User: A tryptophan stands out among the many alanines of this site on a GntR family DNA-binding transcriptional regulator from Leucobacter luti.

The target sequence is MDFWEDQSDSAPIASRIAGTLGRRIAQGDIPAGTILTEVDVAAAEGVSRTPVREAMVRLQSWGFVRLMPKKGALVTIPTASEQRDLLEVRAMVECAAVKDVIADPDQLELLCTQLEGALAAQEAALNDENEFATADFTFHAAIAGSARNAVMRELVVNLAPRLLRLTSLAVRSRRGRLDEFHAEHRELYRAIRRRDLAGFTSAVQTHLSDGHRDYSVGQ

The starting minibinder, 63 residues long, is MSARRRPRRRQAEILFDYFAPVDSPFAFDFFEFMMDVQFGGDDDDDDDDDELIEEARRLLRRR

Predicted starting complex, target first:
């Protein structure tokens, strides 16, 4: 494996291309099912194909595309069952994290401060779906990231790109109803603040079921 | 003035704490993506975002 710093230093163009394409994919500006070719992207960016290929490999590692030899990169299509499976794993890690946190007053204070900040960001973004999706992702990341189990933390970090896409899809499907999503997040926060693991577990199950019903399609 | 920047700063700090301890090329690459895409892109770049990115690089180099 190449030296970590060498890859990071040698690919600023690839990082920019992956960021530009990744943003457009996550925000829906490049629809699922689109095929991106190295030639077309290289021409559009005014670069050679090597940094484009590197960017597409990175996008594949995030699960945003699937590389097809000689055909390009297919923007992935998350199924309703994949989305529900991801949300279930996130909820399991969040419940484990809350169990750890409510037993430790310093960690509870830290998490509650973080969640208050994430909720304020959601409220400021009620008219900006992209900003709201980031704040939604960050709210859940604060909870899951507070788990004591390092393997659980690594798991949700490895799933982060797929979770961000899912959050963006859920937010976009709730058009004009982001305040309802925000209210659901406030209920999760209140359960944590009360140190109520059973209430949190029940609320996260309801959040999973109600918040994502509208975009479950034929799966 | 700072009302909008305070929520963005707090989000960046949460994401730093989420990604940086995992200490992997994957975590760092996606953290940079989140910083660039969700907080960057305009010329009004905040020095705070650059500081978080540089701190993440230091942590990842210290395996």
């Amino acid at each position: 494996m190449d030296f970590w710093e060498d890859q990071s230093d040698s690919a600023p163009i690839a990082s920019r291309i992956a960021g530009t394409l990744g943003r457009r994919i996550a925000q829906g500006d490049i629809p699922a099912g689109t095929i991106l070719t190295e030639v077309d992207v290289a021409a559009a960016e005014g670069v050679s194909r090597t940094p484009v290929r590197e960017a597409m490999v990175r996008l594949q590692s995030w699960g945003f595309v699937r590389l097809m030899p000689k055909k390009g990169a297919l923007v992935t299509i998350p199924t309703a069952s994949e989305q529900r499976d991801l949300l279930e794993v996130r909820a399991m890690v969040e419940c484990a994290a809350v169990k750890d946190v409510i037993a430790d007053p310093d960690q509870l204070e830290l998490l509650c401060t973080q969640l208050e900040g994430a909720l304020a960001a959601q409220e400021a973004a009620l008219n900006d779906e992209n900003e709201f999706a980031t704040a939604d992702f960050t709210f859940h990341a604060a909870i899951a990231g507070s788990a004591r189990n390092a393997v659980m933390r690594e798991l949700v970090v490895n799933l982060a790109p797929r979770l961000l896409r899912l959050t963006s899809l859920a937010v976009r499907s709730r058009r004009g109803r982001l305040d309802e999503f925000h209210a659901e997040h406030r209920e999760l926060y209140r359960a944590i603040r009360r140190r109520d693991l059973a209430g949190f577990t029940s609320a996260v199950q309801t959040h999973l079921s109600d918040g994502h019903r509208d975009y479950s399609v034929g799966q | 003035m700072s009302a909008r920047r305070r929520p963005r700063r707090r989000q960046a700090e949460i994401l730093f704490d989420y990604f940086a301890p995992v200490d992997s090329p994957f975590a760092f690459d996606f953290f940079e993506f989140m910083m660039d895409v969700q907080f960057g892109g305009d010329d009004d770049d905040d020095d705070d975002d650059d500081e978080l990115i540089e701190e993440a690089r230091r942590l990842l180099r210290r395996r």

How does it sit?

Advisor: Its first helix lies along target residues including T138 and V157, and its second crosses the target's tryptophan, W62. Every structure and every gain, loss or tie here is computed, not measured. Each variant is compared with the working design, the best so far.

User: Binder F19 touches target V157 and A160, and binder M34 touches F137 and L164. Does F19Y with M34T improve predicted binding?

Advisor: No, it is predicted to be far worse, with no reliable pose. Both replacements bring a hydroxyl to nonpolar contacts, and threonine shortens the reach, so either could be responsible.

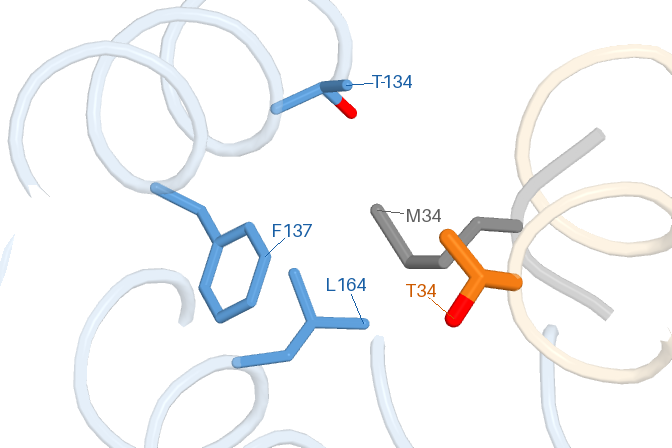
M34T, overlaid on the earlier pose near T134, F137 and L164, with the old side chain gray, the new orange and target residues blue. Here and below, any dashes link polar atoms that lie close in one sampled model; the text follows the consensus of the predictions, so the two can differ.

User: Binder I14 rests on target Q114, T138 and A142, and binder V37 on R23. True or false: I14T with V37A lowers predicted binding.

Advisor: True, by a wide margin, and the pose is uncertain. Each helix gives up nonpolar surface, which probably loosens the fit.

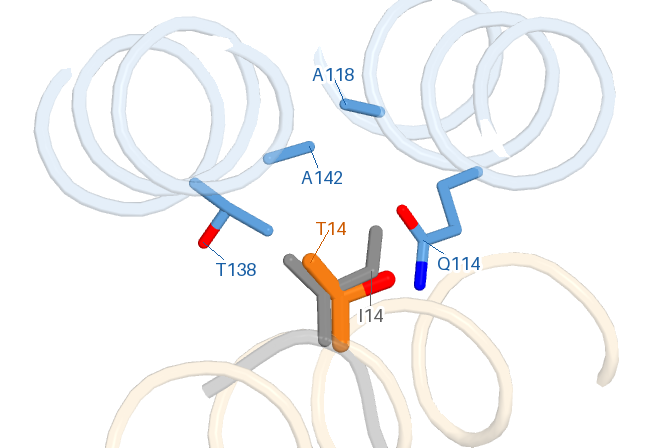
I14T near target Q114, T138 and A142.

User: Rate I14F with F26L: helps, hurts or neutral? Binder F26 lies against target W62, N158 and P161.

Advisor: It hurts badly in the prediction, leaving no trustworthy placement. A ring may crowd I14's spot, while leucine may cover W62 less well.

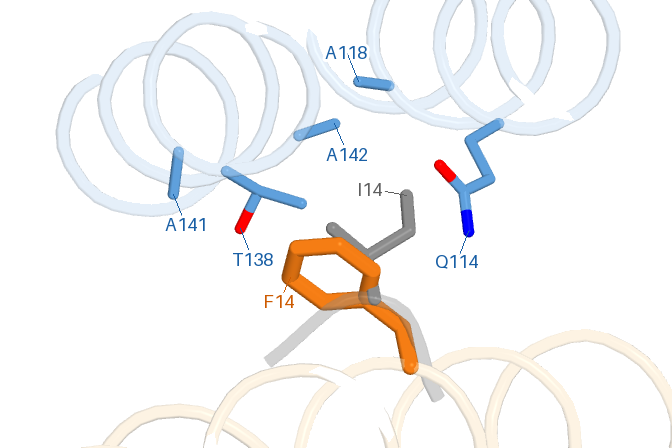
I14F near target Q114, T138 and A142.

User: Binder Q11 touches target A121, A135 and T138, hydrogen-bonding to the A135 backbone. Binder F30 touches W62, A160, P161 and L164, and R61 has no steady partner. What happens with Q11D, F30L and R61F?

Advisor: Predicted binding gets much weaker, with no settled pose. Aspartate cannot donate glutamine's hydrogen bond, and leucine offers less surface than a ring. Both are plausible causes.

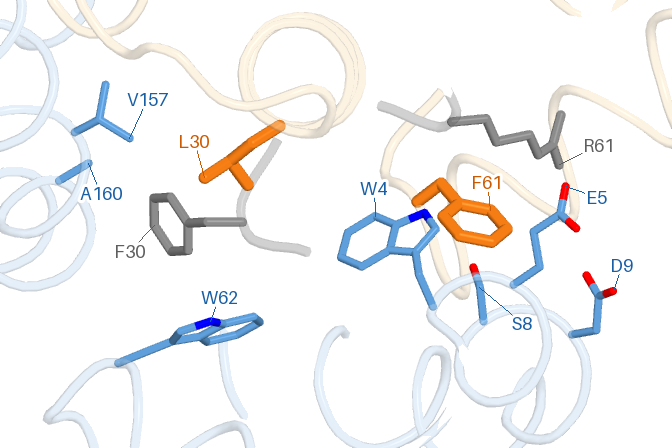
F30L and R61F, overlaid on the earlier pose, with target W4, W62 and V157.

User: Binder R10 rests on target G117. Do R10V, Q11I and F26Q make a weaker binder?

Advisor: Yes, weaker as modelled. V10 and I11 keep the old packing partners, but the bond to A135 goes, and Q26 only grazes W62. Either loss could matter.

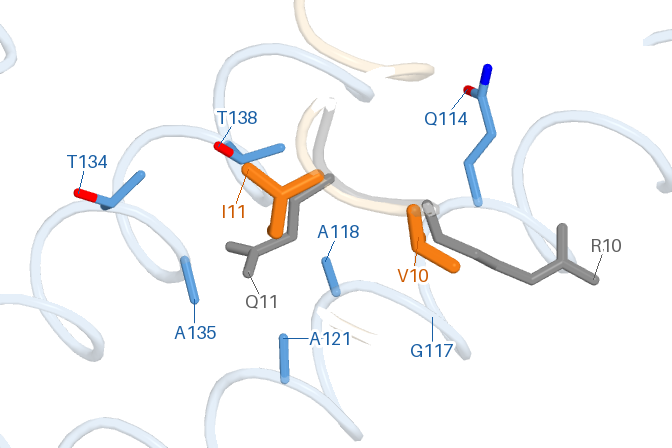
Q11I and R10V near target G117, A121 and A135.

User: Binder M35 and D36 lack steady contacts, while Q38 touches target T134. Do M35L, D36N and Q38L improve recognition?

Advisor: Yes, predicted recognition improves, and this becomes the working design. N36 packs on target G19 and hydrogen-bonds to R23, L38 keeps T134, and L35 stays uninvolved. Binder V37 also reaches T134, and D17 bonds to Q114. A snugger second helix may explain it, though no single replacement can be credited.

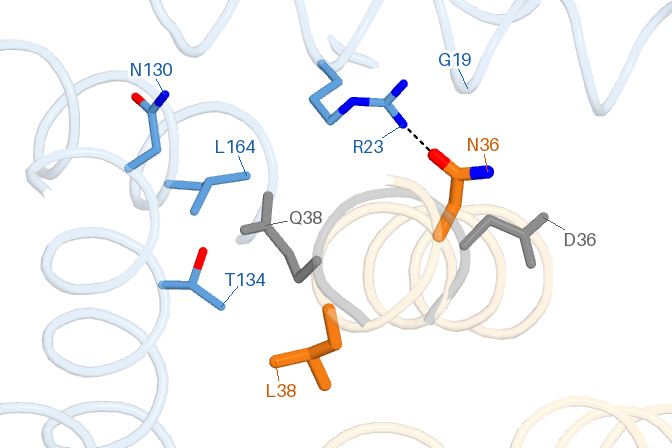
D36N and Q38L near target G19, R23 and T134.

User: Binder R8 forms a salt bridge with target E131, and binder F33 covers G19, G22, R23, W62 and L164. Does R8Y with F26N and F33M improve binding?

Advisor: No, the prediction is far worse. Y8 hydrogen-bonds to E131, and N26 to S61 and W62, but M33 loses G22 and L164, and N36 releases R23. The new bonds apparently cannot replace a charge pair and the aromatic packing.

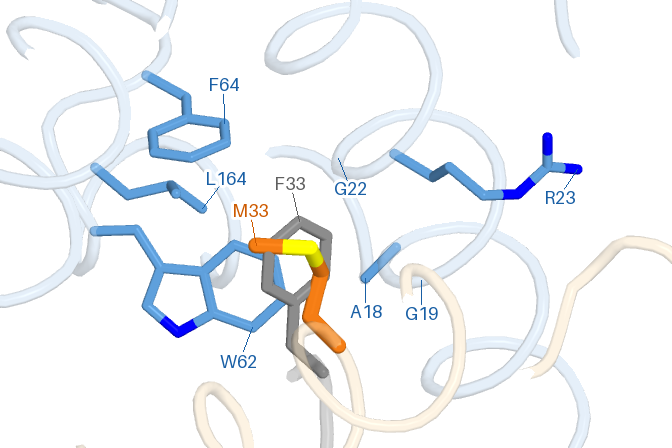
F33M near target G19, R23 and W62.

User: Binder P7 touches target A121. Binder Y18 packs on A141, G145, V156 and V157, and bonds to the V156 backbone. True or false: P7N with Y18F binds less well.

Advisor: False, it is predicted to bind better, and both replacements join the working design. The packing partners stay, although the hydrogen bond goes. This nonpolar patch may prefer a ring without a hydroxyl, or removing proline may steady the helix.

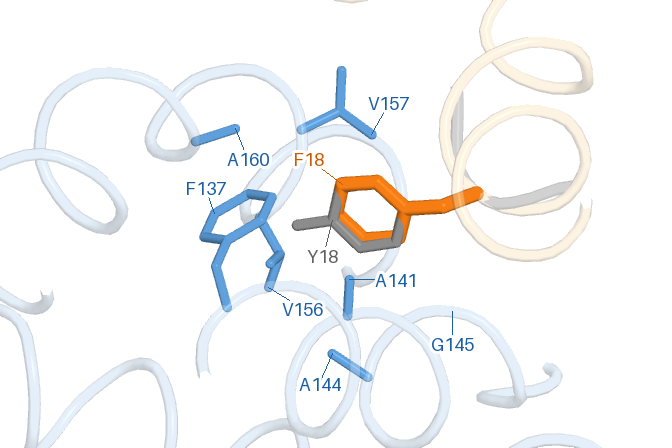
Y18F near target A141, G145, V156 and V157.

User: Binder P21 and P25 make no lasting contact, and E32 brushes target S15. How would you rate P21R, P25Q and E32D?

Advisor: Neutral in the prediction, so they are not kept. Q25 meets target W4, D32 still brushes S15, and R21 packs on R153, where like charges may cancel any benefit.

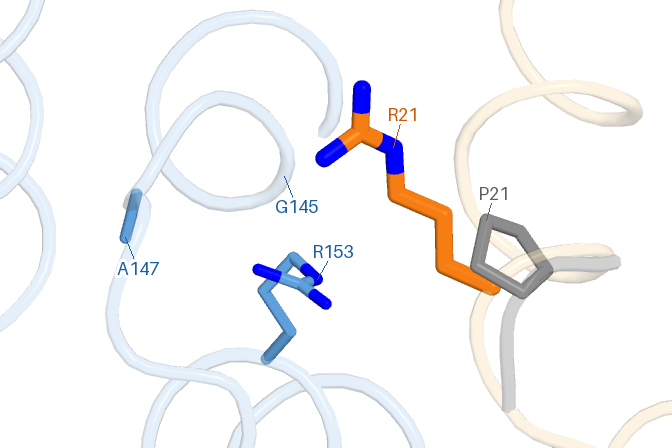
P21R near target G145 and R153.

User: Binder D17 bonds to target Q114, and V37 now touches R23 and T134. What happens with D17S, F19Y and V37L?

Advisor: Predicted binding drops sharply. S17 hardly reaches Q114, L37 trades T134 for L164, and binder F30 loses L164. Y19 moves toward the backbones of target A141 and G145 and bonds there, suggesting that its hydroxyl disturbs the fit.

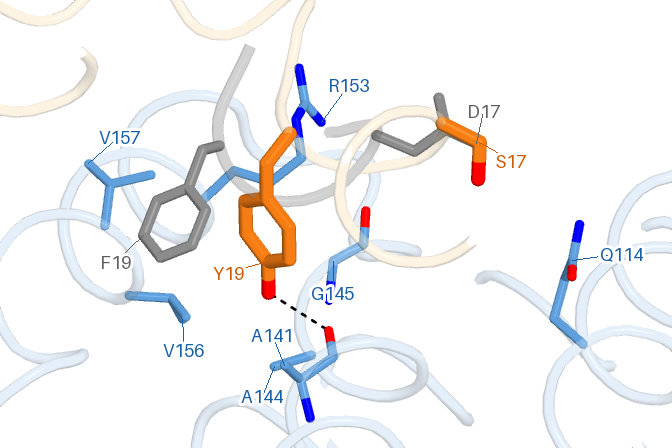
F19Y and D17S near target Q114, A141 and G145.

User: Back at the binder's I14, by target T138, and F30, by W62, do I14S and F30H weaken binding?

Advisor: Yes, it is expected to weaken. S14 only skims its old partners. H30 bonds to W62 and the V157 backbone but leaves A160 and L164, while binder F26 loses W62. Polar contacts again seem a poor exchange for nonpolar packing.

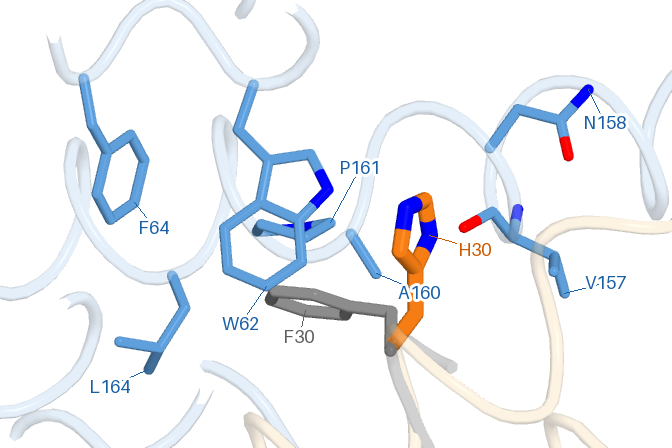
F30H near target W62, V157 and L164.

User: Binder A56, like P21, has no steady partner. Do P21R, V37L and A56L improve recognition?

Advisor: No, predicted recognition is about the same, and the working design stands. R21 bonds to the target's G145 backbone beside R153, L37 touches R23 and L164, and L56 stays free. Binder D29 loses its salt bridge to R58. Leucine seems tolerable at 37, at least in this company.

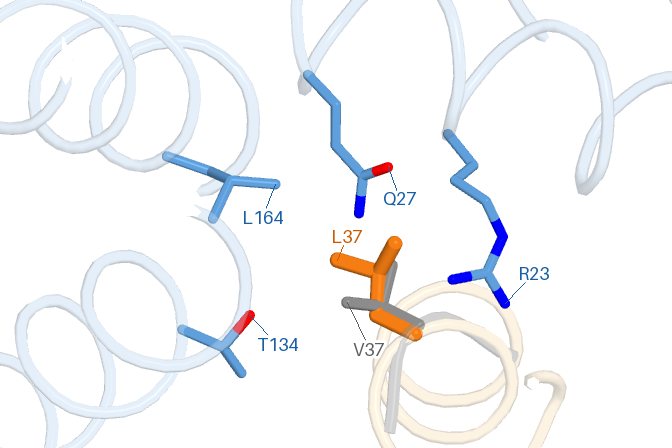
V37L near target R23, T134 and L164.

User: Binder R5 has no steady contact either. Does R5Q with F19Y and V37L improve binding?

Advisor: No, predicted binding is worse. Q5 stays free, L37 again reaches target L164, and Y19 keeps V157 but loses A160. With V37L tolerated before and F19Y present in three losing variants, tyrosine is the likeliest cause.

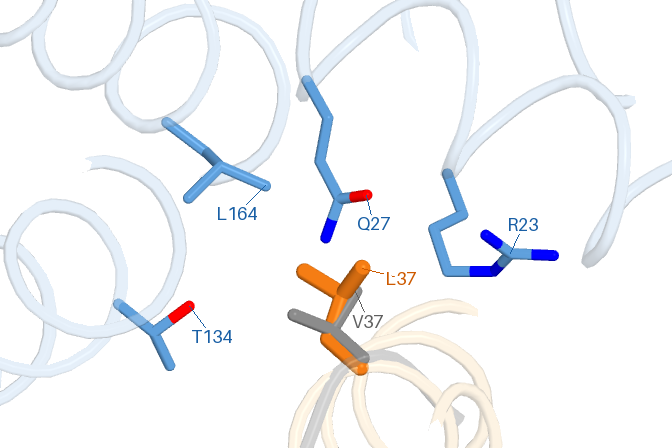
V37L beside target R23 and L164.

User: Binder Q11 now bonds to target A135 and T138, N36 bonds to R23, and F28 has no steady partner. True or false: Q11L, F28E and N36D reduce binding.

Advisor: False, predicted binding holds about level, and nothing is adopted. L11 loses the hydrogen bonds but adds target A118, D36 forms a salt bridge with R23, and E28 stays free. The D29 bridge to target R58 disappears. These trades may balance, so glutamine's bonds look replaceable.

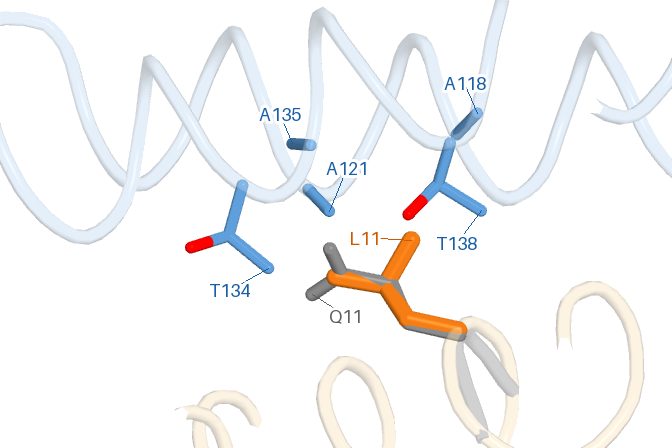
Q11L near target A118, A135 and T138.

User: Binder R10 now grazes target G117 and A120, L15 packs on F137 and T138, and N36 sits by G19 and R23. Do R10E, L15V and N36Q help or hurt?

Advisor: They hurt greatly in the prediction, and the pose shifts. E10 grazes G117 and Q36 adds T20, but V15 scarcely reaches T138, and binder F18 slips off A141 and V156. Valine may be too short to seat the first helix.

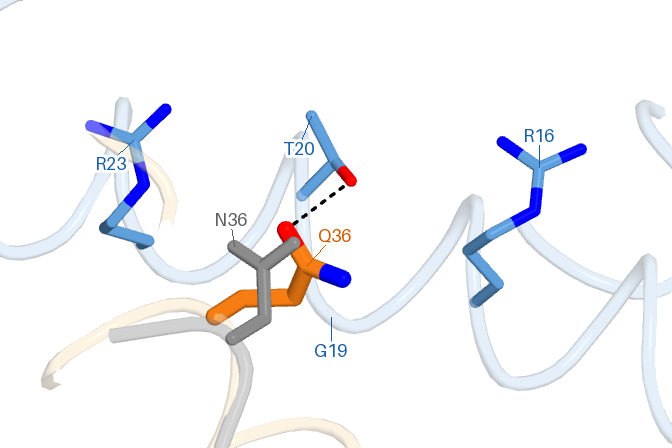
N36Q near target G19, T20 and R23.

User: Binder N7 touches target A121, F18 the patch around V156, and F26 still W62, N158 and P161. What happens with N7P, F18Y and F26A?

Advisor: Predicted binding gets weaker. P7 keeps A121, Y18 regains its V156 bond, and A26 has no steady contact. This undoes an earlier gain while removing a ring, so both may contribute.

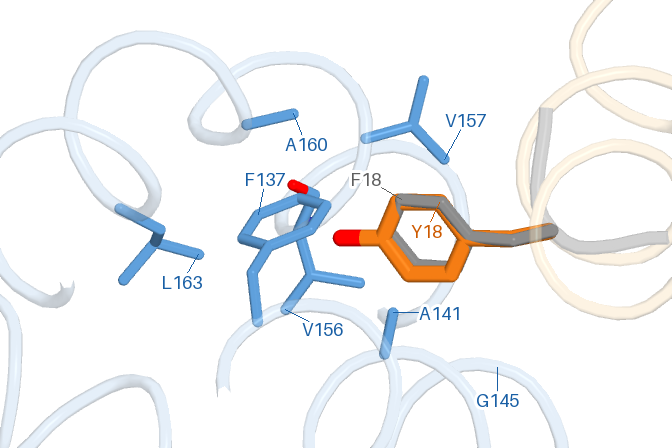
F18Y near target A141, V156 and V157.

User: Which design is best overall?

Advisor: The working design, carrying P7N, Y18F, M35L, D36N and Q38L. It is predicted to bind far better than the start, with a confidently modelled interface.

Its sequence is MSARRRNRRRQAEILFDFFAPVDSPFAFDFFEFMLNVLFGGDDDDDDDDDELIEEARRLLRRR

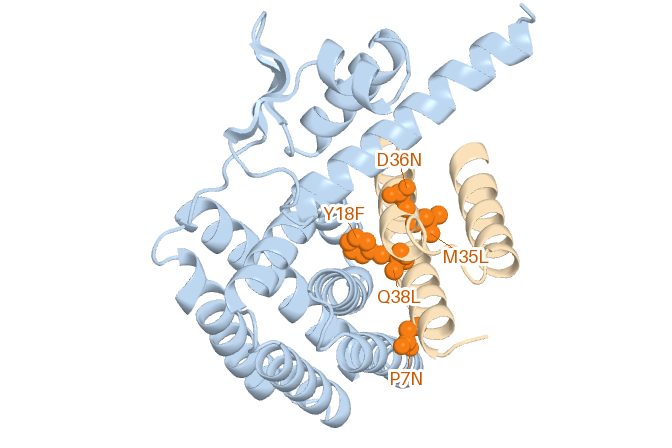
The final complex, with the target pale blue, the binder pale orange and side chains that differ from the start as orange spheres.

User: What does this target want from a binder?

Advisor: The predictions favor broad nonpolar packing, though every variant changes several positions at once. On the binder, that means phenylalanines at 26, 30 and 33 around target W62, and at 18 and 19 by V157. I14 and L15 suit the surface around target T138, and M34 reaches F137 and L164.

At the edges, the favored design pairs binder R4 and R8 with target E131, D17 with Q114, and N36 with R23, while L38 rests on T134. Leucine appears tolerable at binder positions 11 and 37.

The predictions argue against tyrosine at 19, any tested substitute for I14 or F26, and smaller or more polar side chains in the core, even when they add hydrogen bonds.